Scientist: The target is a ubiquitin-like domain-containing protein from Magnoliopsida.

Target sequence: MAANRLQIQGDDSVLLRVTHANLKTFSADIRFSLQSTVDSVKEKLWKKCGTSVNSMCLELYDDTNTKLSDLSDNSRPLGFYSPLNGYIPISFPF

Starting minibinder: SPRRRYELVVRAVGPGLKLAVILEAYLRTRDLERFERELREHRREDGASEEVQEETVENYRRNLQ

In silico complex, binder last:
Amino acid sequence: MAANRLQIQGDDSVLLRVTHANLKTFSADIRFSLQSTVDSVKEKLWKKCGTSVNSMCLELYDDTNTKLSDLSDNSRPLGFYSPLNGYIPISFPF
Amino acid sequence: SPRRRYELVVRAVGPGLKLAVILEAYLRTRDLERFERELREHRREDGASEEVQEETVENYRRNLQ
């Protein structure tokens, strides 16, 4: 069902804990619009932590430290990868 | 109960690893002036404007507190 697209009520953003695999002191809680593309997310993170967009990979993990996906398509909105009720299906078309 | 919070992990590859070297030198020496100078220089080499350089420095000051 396309409920998220048909019943947008309230907040269309997600709060993520952002960490850096190579900069162990970097940690931030950052709210992103679900409409932000992956490349705009990377540019924001480039400005905050300094890792170049072309040298940056983004990995999404759930609250049990299980890797859910790589955010590999720079042109997709973050919402394509975002969880529904705290769960992100591996093959979610929305 | 706490809200579920997912984690977004930034992973550097290749040239992006230079910042880890700069940070490790700071953690060893605690030489803040050297850290900020090296950070700005790296950011400039990566095409960052002076405004973006200052944003990066400020973010690290907050994170190193």

Colleague: All structures and binding effects here are computed predictions, not measurements.

Scientist: Round one swaps the binder's Tyr6 to Gln and Leu64 to His. Tyr6 lies against the target's Asp62, Leu68 and Pro83, and Leu64 against its Thr25.

Colleague: The rank hardly moves, so the starting design remains the reference. Gln6 keeps a backbone hydrogen bond to target Arg17 and bonds to Leu84, perhaps offsetting the lost ring. His64 has no lasting partner.

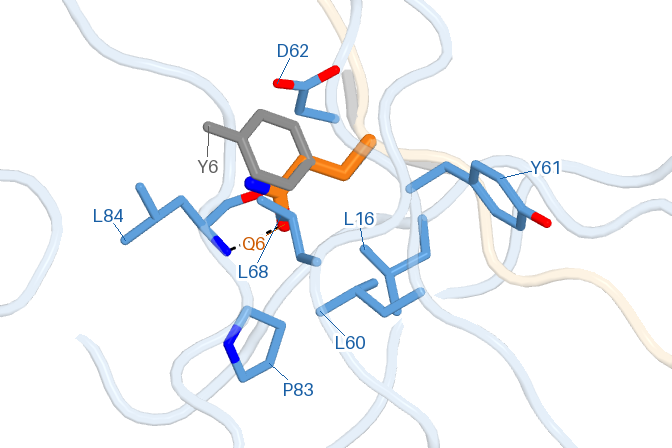
Tyr6 to Gln near target Asp62, Leu68 and Pro83, with the old side chain gray, the new orange and target residues blue. Here and below, any dashes link polar atoms that lie close in one sampled model; the text goes by what most predictions agree on, which may be fewer bonds.

Scientist: What about Leu23 to Tyr in the binder's first helix? It touches the target's own Leu23.

Colleague: That is expected to enhance affinity and becomes the reference. Tyrosine keeps the contact and hydrogen-bonds to target Thr25 and the Lys24 backbone. A ring with a polar tip probably suits this partly greasy, partly polar loop.

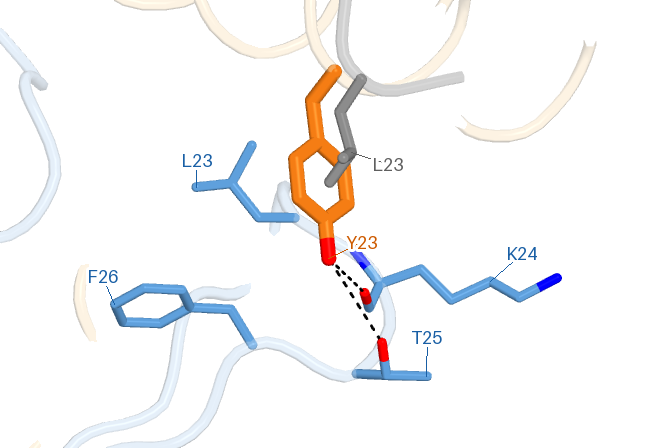
Leu23 to Tyr beside target Leu23, Lys24 and Thr25.

Scientist: Next come Arg5 to Tyr, Leu8 to Phe, Pro15 to Phe and Ala48 to Gly. Leu8 nestles among target Leu16, Val18 and Phe32; the others meet Leu15, Ser55 (faintly) and Trp46, respectively.

Colleague: The variant ranks far lower, with no reliable placement on the target. Phe8 might crowd its pocket, but no single swap can be blamed.

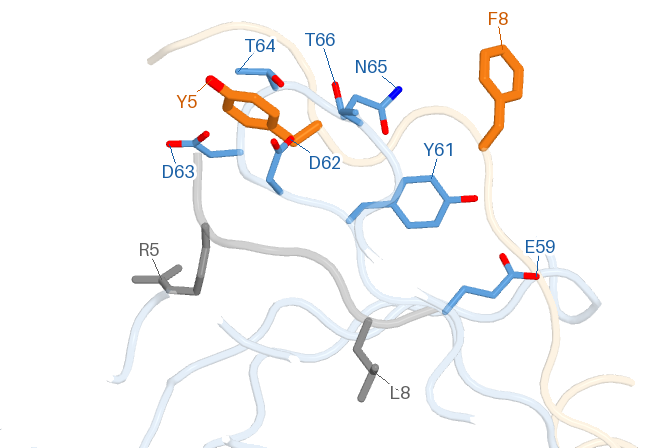
Leu8 to Phe and Arg5 to Tyr, overlaid on the earlier pose, with target Glu59, Tyr61 and Asp62.

Scientist: And Ser1 to Tyr, Ala48 to Ile, Val52 to Thr and Tyr60 to His? Ser1 is free, Ala48 and Val52 touch target Trp46, and Tyr60 meets Phe26 and Cys49.

Colleague: A much weaker binder is expected. Ile48 leaves Trp46, Thr52 stays there, and His60 shifts to Gly50. Poorer coverage of this hydrophobic patch may contribute.

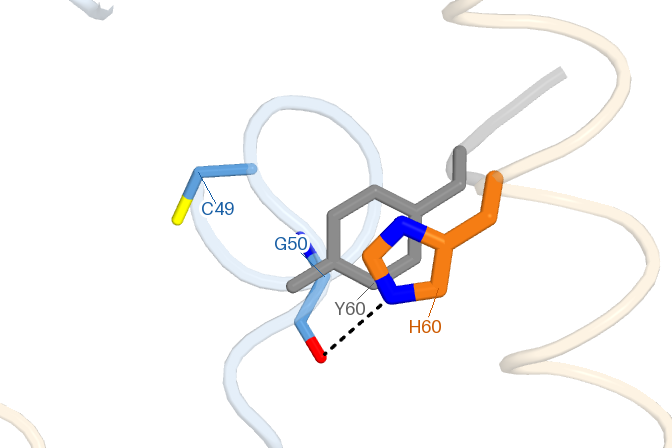
Tyr60 to His near target Cys49 and Gly50, with the old binder overlaid on the new pose.

Scientist: Take Tyr6 to Trp alone. This loop tyrosine contacts target Asp62, Asp63, Leu68, Pro83 and Leu84.

Colleague: It ranks lower. Tryptophan keeps those neighbors and adds target Leu60, so the contacts don't explain the drop.

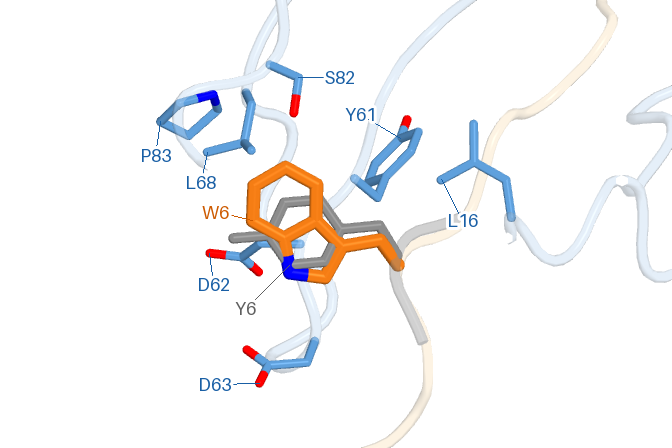
Tyr6 to Trp among target Asp62, Leu68 and Pro83.

Scientist: How about Glu7 to Arg with Tyr23 to Phe? Strand residue Glu7 hydrogen-bonds to target Thr19, and Tyr23 to Lys24 and Thr25.

Colleague: The pair is predicted to diminish binding. Arg7 trades Thr19 for Asn65 and approaches the target's likewise positive Arg17. Phe23, lacking a hydroxyl, loses its hydrogen bonds. Either change could be responsible.

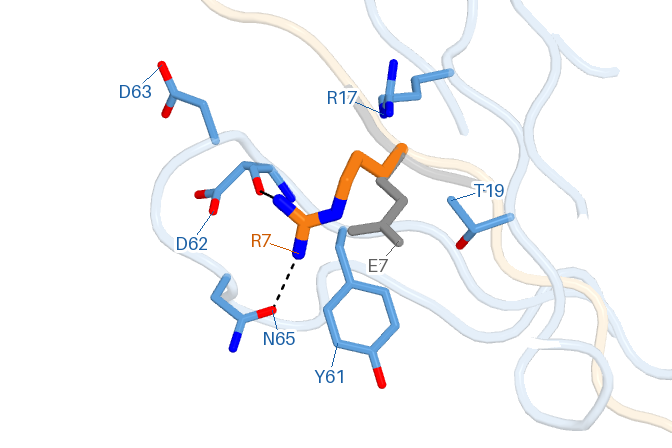
Glu7 to Arg near target Arg17, Thr19 and Asn65.

Scientist: Suppose we swap Tyr6 to Lys, replacing the ring beside target Asp62, Leu68 and Pro83.

Colleague: Predicted affinity is essentially unchanged, and the reference stands. Lysine retains only Asp62 and the backbone bond to Arg17, suggesting that the ring is dispensable.

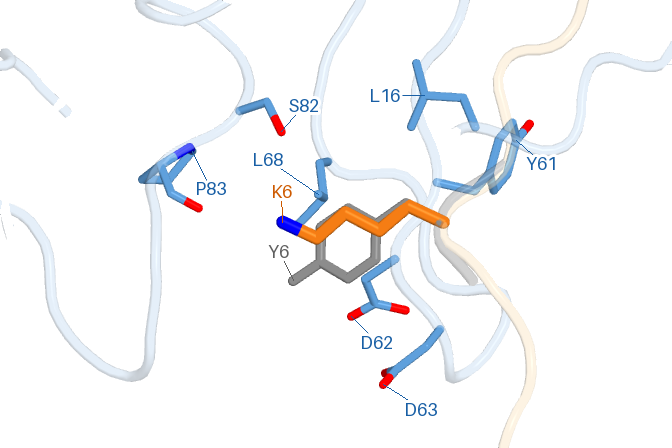
Tyr6 to Lys near target Asp62, Leu68 and Pro83.

Scientist: Now Leu19 to Val, Tyr23 to Phe, Glu24 to Lys and Asp46 to Gly. Leu19 touches target Leu23 and Gly50, Tyr23 bonds to Lys24 and Thr25, Glu24 grazes Lys24, and Asp46 bonds to Trp46 and Ser52.

Colleague: Together they are expected to reduce affinity sharply. Val19 scarcely reaches Gly50, the new Lys24 only brushes the target, and Phe23 and Gly46 lose the hydrogen bonds. The losses probably accumulate.

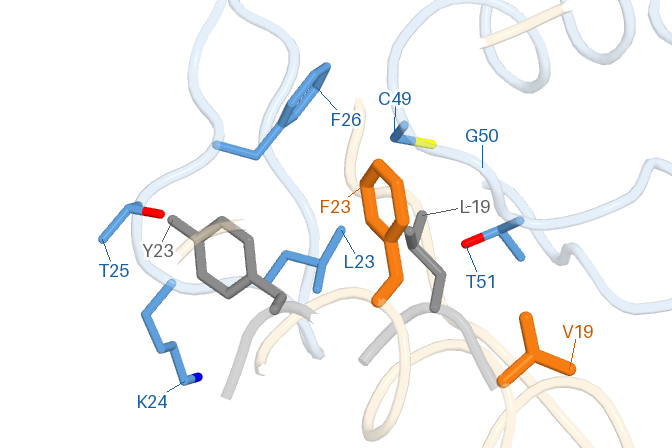
Tyr23 to Phe and Leu19 to Val near target Leu23, Thr25 and Gly50.

Scientist: What of Arg4 to Lys, Arg11 to Lys, Leu17 to Phe and Leu27 to Arg? Arg11 forms a salt bridge with target Glu59, Leu17 touches Asn22, and Arg4 and Leu27 skim Asp63 and Lys24.

Colleague: This set ranks far lower. Most contacts survive, including the salt bridge, though Arg27 has no partner and binder Tyr23 loses its bond to Lys24. That hardly explains so large a fall.

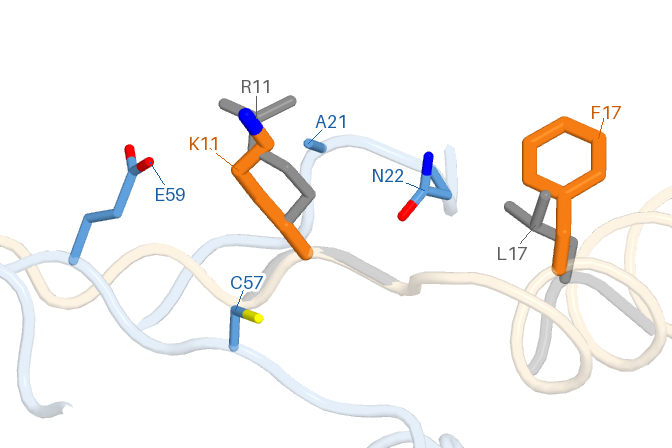
Arg11 to Lys and Leu17 to Phe near target Glu59 and Asn22.

Scientist: Then Asp46 to Gln alone, in the second helix, where aspartate hydrogen-bonds to target Trp46 and Ser52?

Colleague: Expect a weaker binder. Glutamine gives up both for the target's Gly50 backbone. A short carboxylate probably fits those hydrogen-bond donors better than a longer amide.

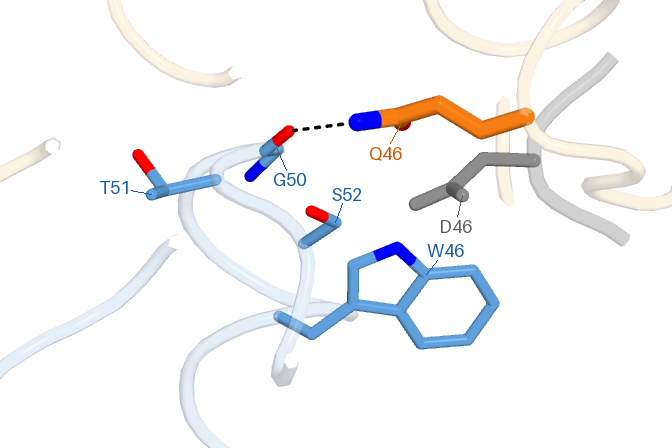
Asp46 to Gln near target Trp46, Gly50 and Ser52.

Scientist: Consider Arg4 to Asn, Tyr6 to Met, Glu7 to Lys and Arg43 to Trp. Arg4 grazes target Asp63, Tyr6 lies by Leu68, Glu7 bonds to Thr19, and Arg43 to the Trp46 backbone.

Colleague: They are predicted to diminish binding. Asn4 and Met6 stay in contact, but Trp43 leaves Trp46. Lys7, like Arg7 earlier, loses the Thr19 bond and nears Arg17, so positive charge may be unwelcome there, though neither swap is isolated.

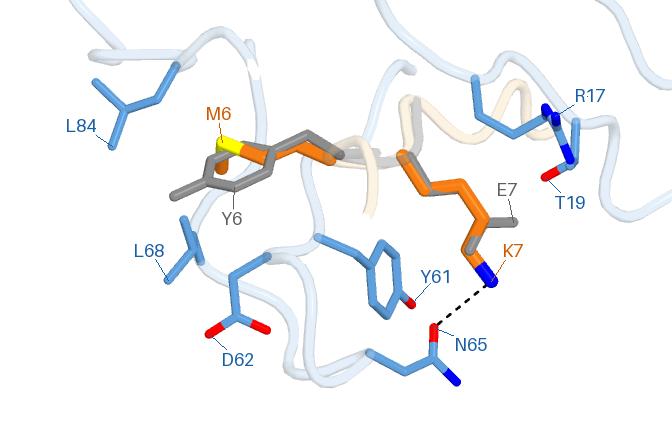
Tyr6 to Met and Glu7 to Lys near target Arg17, Thr19 and Leu68.

Scientist: At the strand's end, what about Ala12 to Asp and Val13 to Thr? Their backbones bond to target Asn22 and Ser55, respectively.

Colleague: This ranks far higher and becomes the reference. The backbone bonds persist, both new side chains hydrogen-bond to Ser55, and they touch Thr51 and Cys57. Small polar groups plausibly secure the strand's end, even though binder Asp46 loses Ser52.

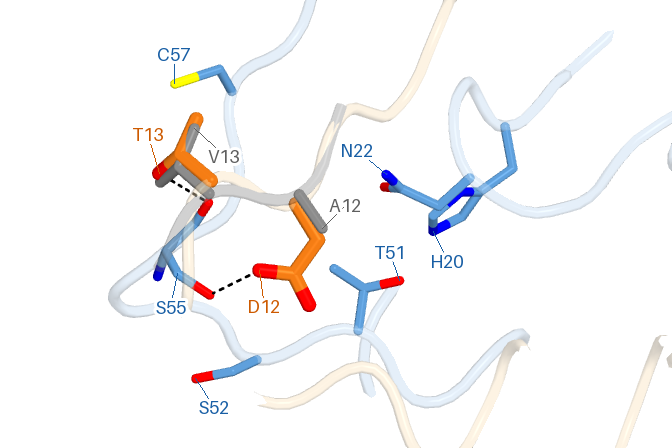
Ala12 to Asp and Val13 to Thr near target Asn22, Thr51, Ser55 and Cys57.

Scientist: Next are Val9 to Arg, Tyr23 to Leu, Glu38 to Asp and Asn63 to Met. Val9 touches target Tyr61, Tyr23 now bonds to Lys24 and Phe26, Glu38 is free, and Asn63 meets Ser27 and Ala28.

Colleague: A large drop in affinity is expected. Arg9 adds a bond to Asn65 and Met63 reaches Phe26, but position 23 keeps only target Leu23. Undoing the helpful tyrosine is a likely contributor.

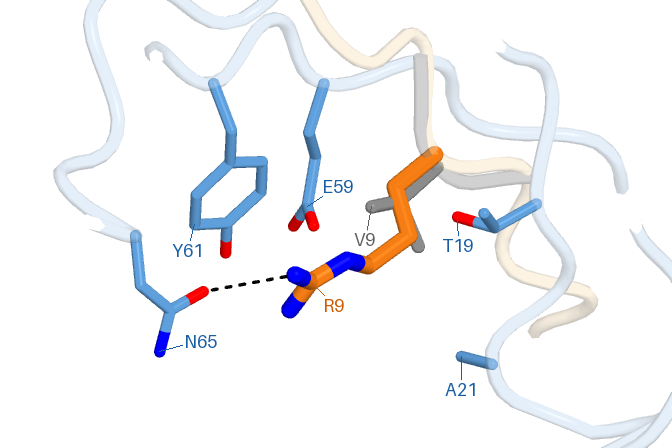
Val9 to Arg near target Glu59, Tyr61 and Asn65.

Scientist: What if we return Thr13 to Val alone? Threonine touches target Cys57 and bonds to the Ser55 backbone.

Colleague: It ranks lower. Valine has a similar shape and keeps both neighbors, but loses the side-chain hydrogen bond, so the hydroxyl appears useful in this setting.

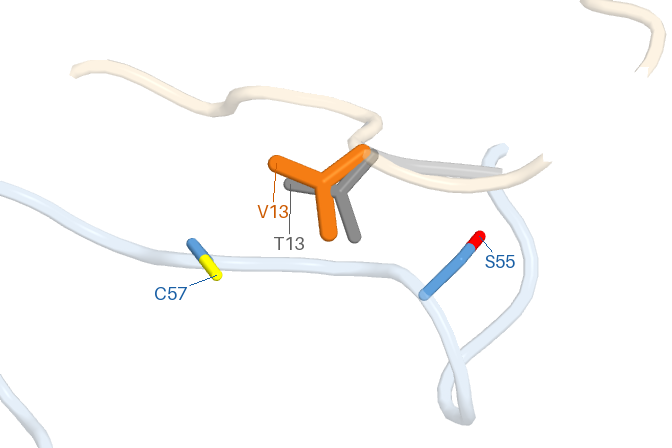
Thr13 to Val beside target Ser55 and Cys57.

Scientist: And Arg5 to Pro with Tyr6 to Arg? Arg5 pairs with target Asp29, and Tyr6 lies against Leu68 and Pro83.

Colleague: The variant ranks level with the reference, which stays. The loop rearranges: Pro5 takes over Leu68 and Pro83, Arg6 bonds to the Tyr61 backbone, and binder Arg3 pairs with Asp62. These gains may balance the losses.

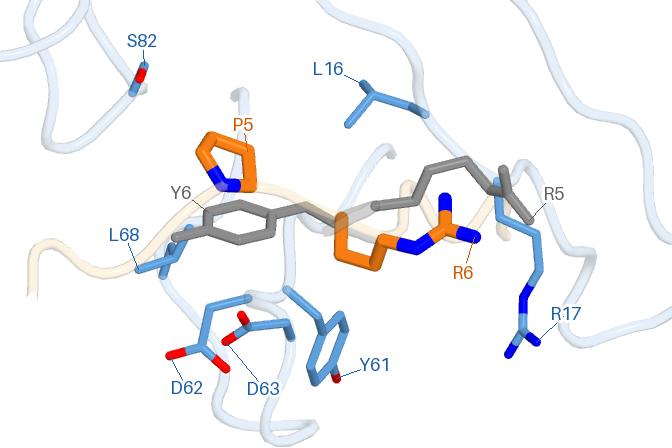
Tyr6 to Arg and Arg5 to Pro near target Tyr61, Asp62 and Leu68.

Scientist: How does Asp12 to Leu fare? Aspartate touches target Thr51 and hydrogen-bonds to Ser55.

Colleague: It is predicted to diminish binding greatly. Leucine reaches target His20 and Leu23 but loses the Ser55 bond, while binder Val10 loses Leu45 and Thr51. Greasy bulk seems a poor substitute for the small polar group.

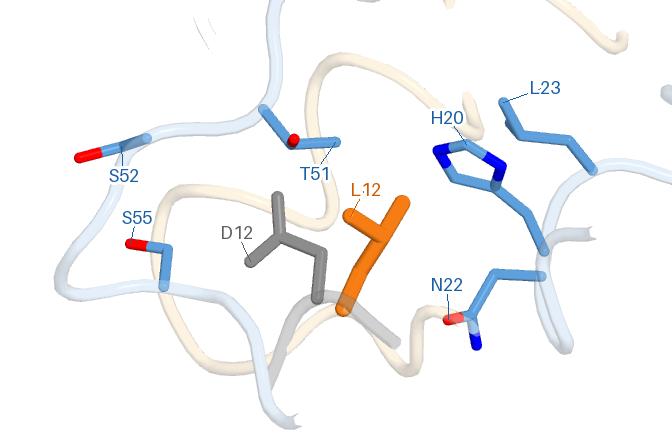
Asp12 to Leu among target His20, Asn22, Thr51 and Ser55.

Scientist: Take Tyr6 to Trp, Thr13 to Val, Arg43 to Met and Asn63 to Met. Tyr6 touches target Leu68 and Pro83, Thr13 bonds to Ser55, Arg43 to Trp46, and Asn63 meets Ser27 and Ala28.

Colleague: This is expected to be a stronger binder and becomes the reference. Trp6 adds Leu60, Met43 lies against Trp46 and Gly50, Met63 reaches Phe26, and binder Tyr23 regains Thr25. Trp6 and Val13 each rank lower as lone swaps, so the methionines' contacts with aromatic residues may outweigh them, or the swaps may cooperate.

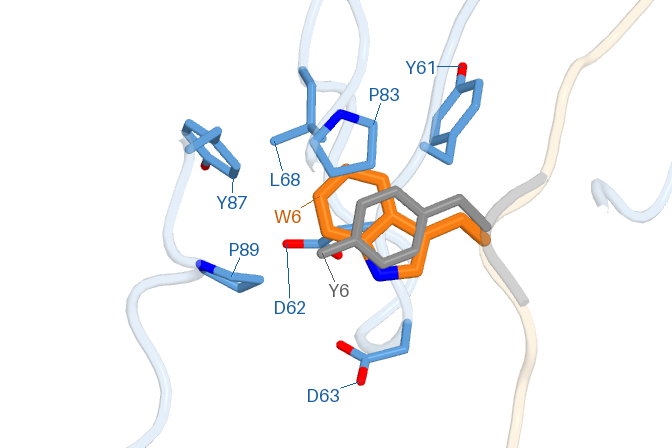
Tyr6 to Trp near target Asp62, Leu68 and Pro83.

Scientist: Which design is best overall?

Colleague: That last one, which ranks far higher than the start and has a confidently predicted interface. It carries Trp6, Asp12, Tyr23, Met43 and Met63.

Final sequence: SPRRRWELVVRDVGPGLKLAVIYEAYLRTRDLERFERELREHMREDGASEEVQEETVENYRRMLQ

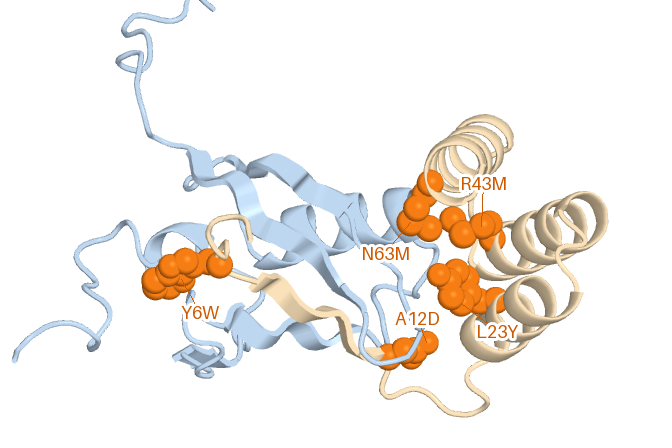
The final complex, with the target pale blue, the binder pale orange and side chains differing from the start as orange spheres.

Scientist: So what does this target want from a binder?

Colleague: The predictions favor a strand whose backbone pairs with target Arg17 to Ala21 on one side and Cys57 to Tyr61 on the other, with binder Leu8 and Val10 filling the hydrophobic space between. They favor short hydrogen-bonding side chains at binder positions 12 and 46, both aspartates here, and tyrosine at 23 for the target loop around Lys24. Threonine helps at 13 but is not essential.

The helices cover target Phe26, Trp46 and Cys49 with binder Ala48, Val52, Tyr60 and the two methionines, although their individual worth is unresolved. Position 6 accepts varied side chains, with effects that depend on context. The predictions argue against leucine at 12 and glutamine at 46 and, less directly, against positive charge at 7 or removing the hydroxyl at 23.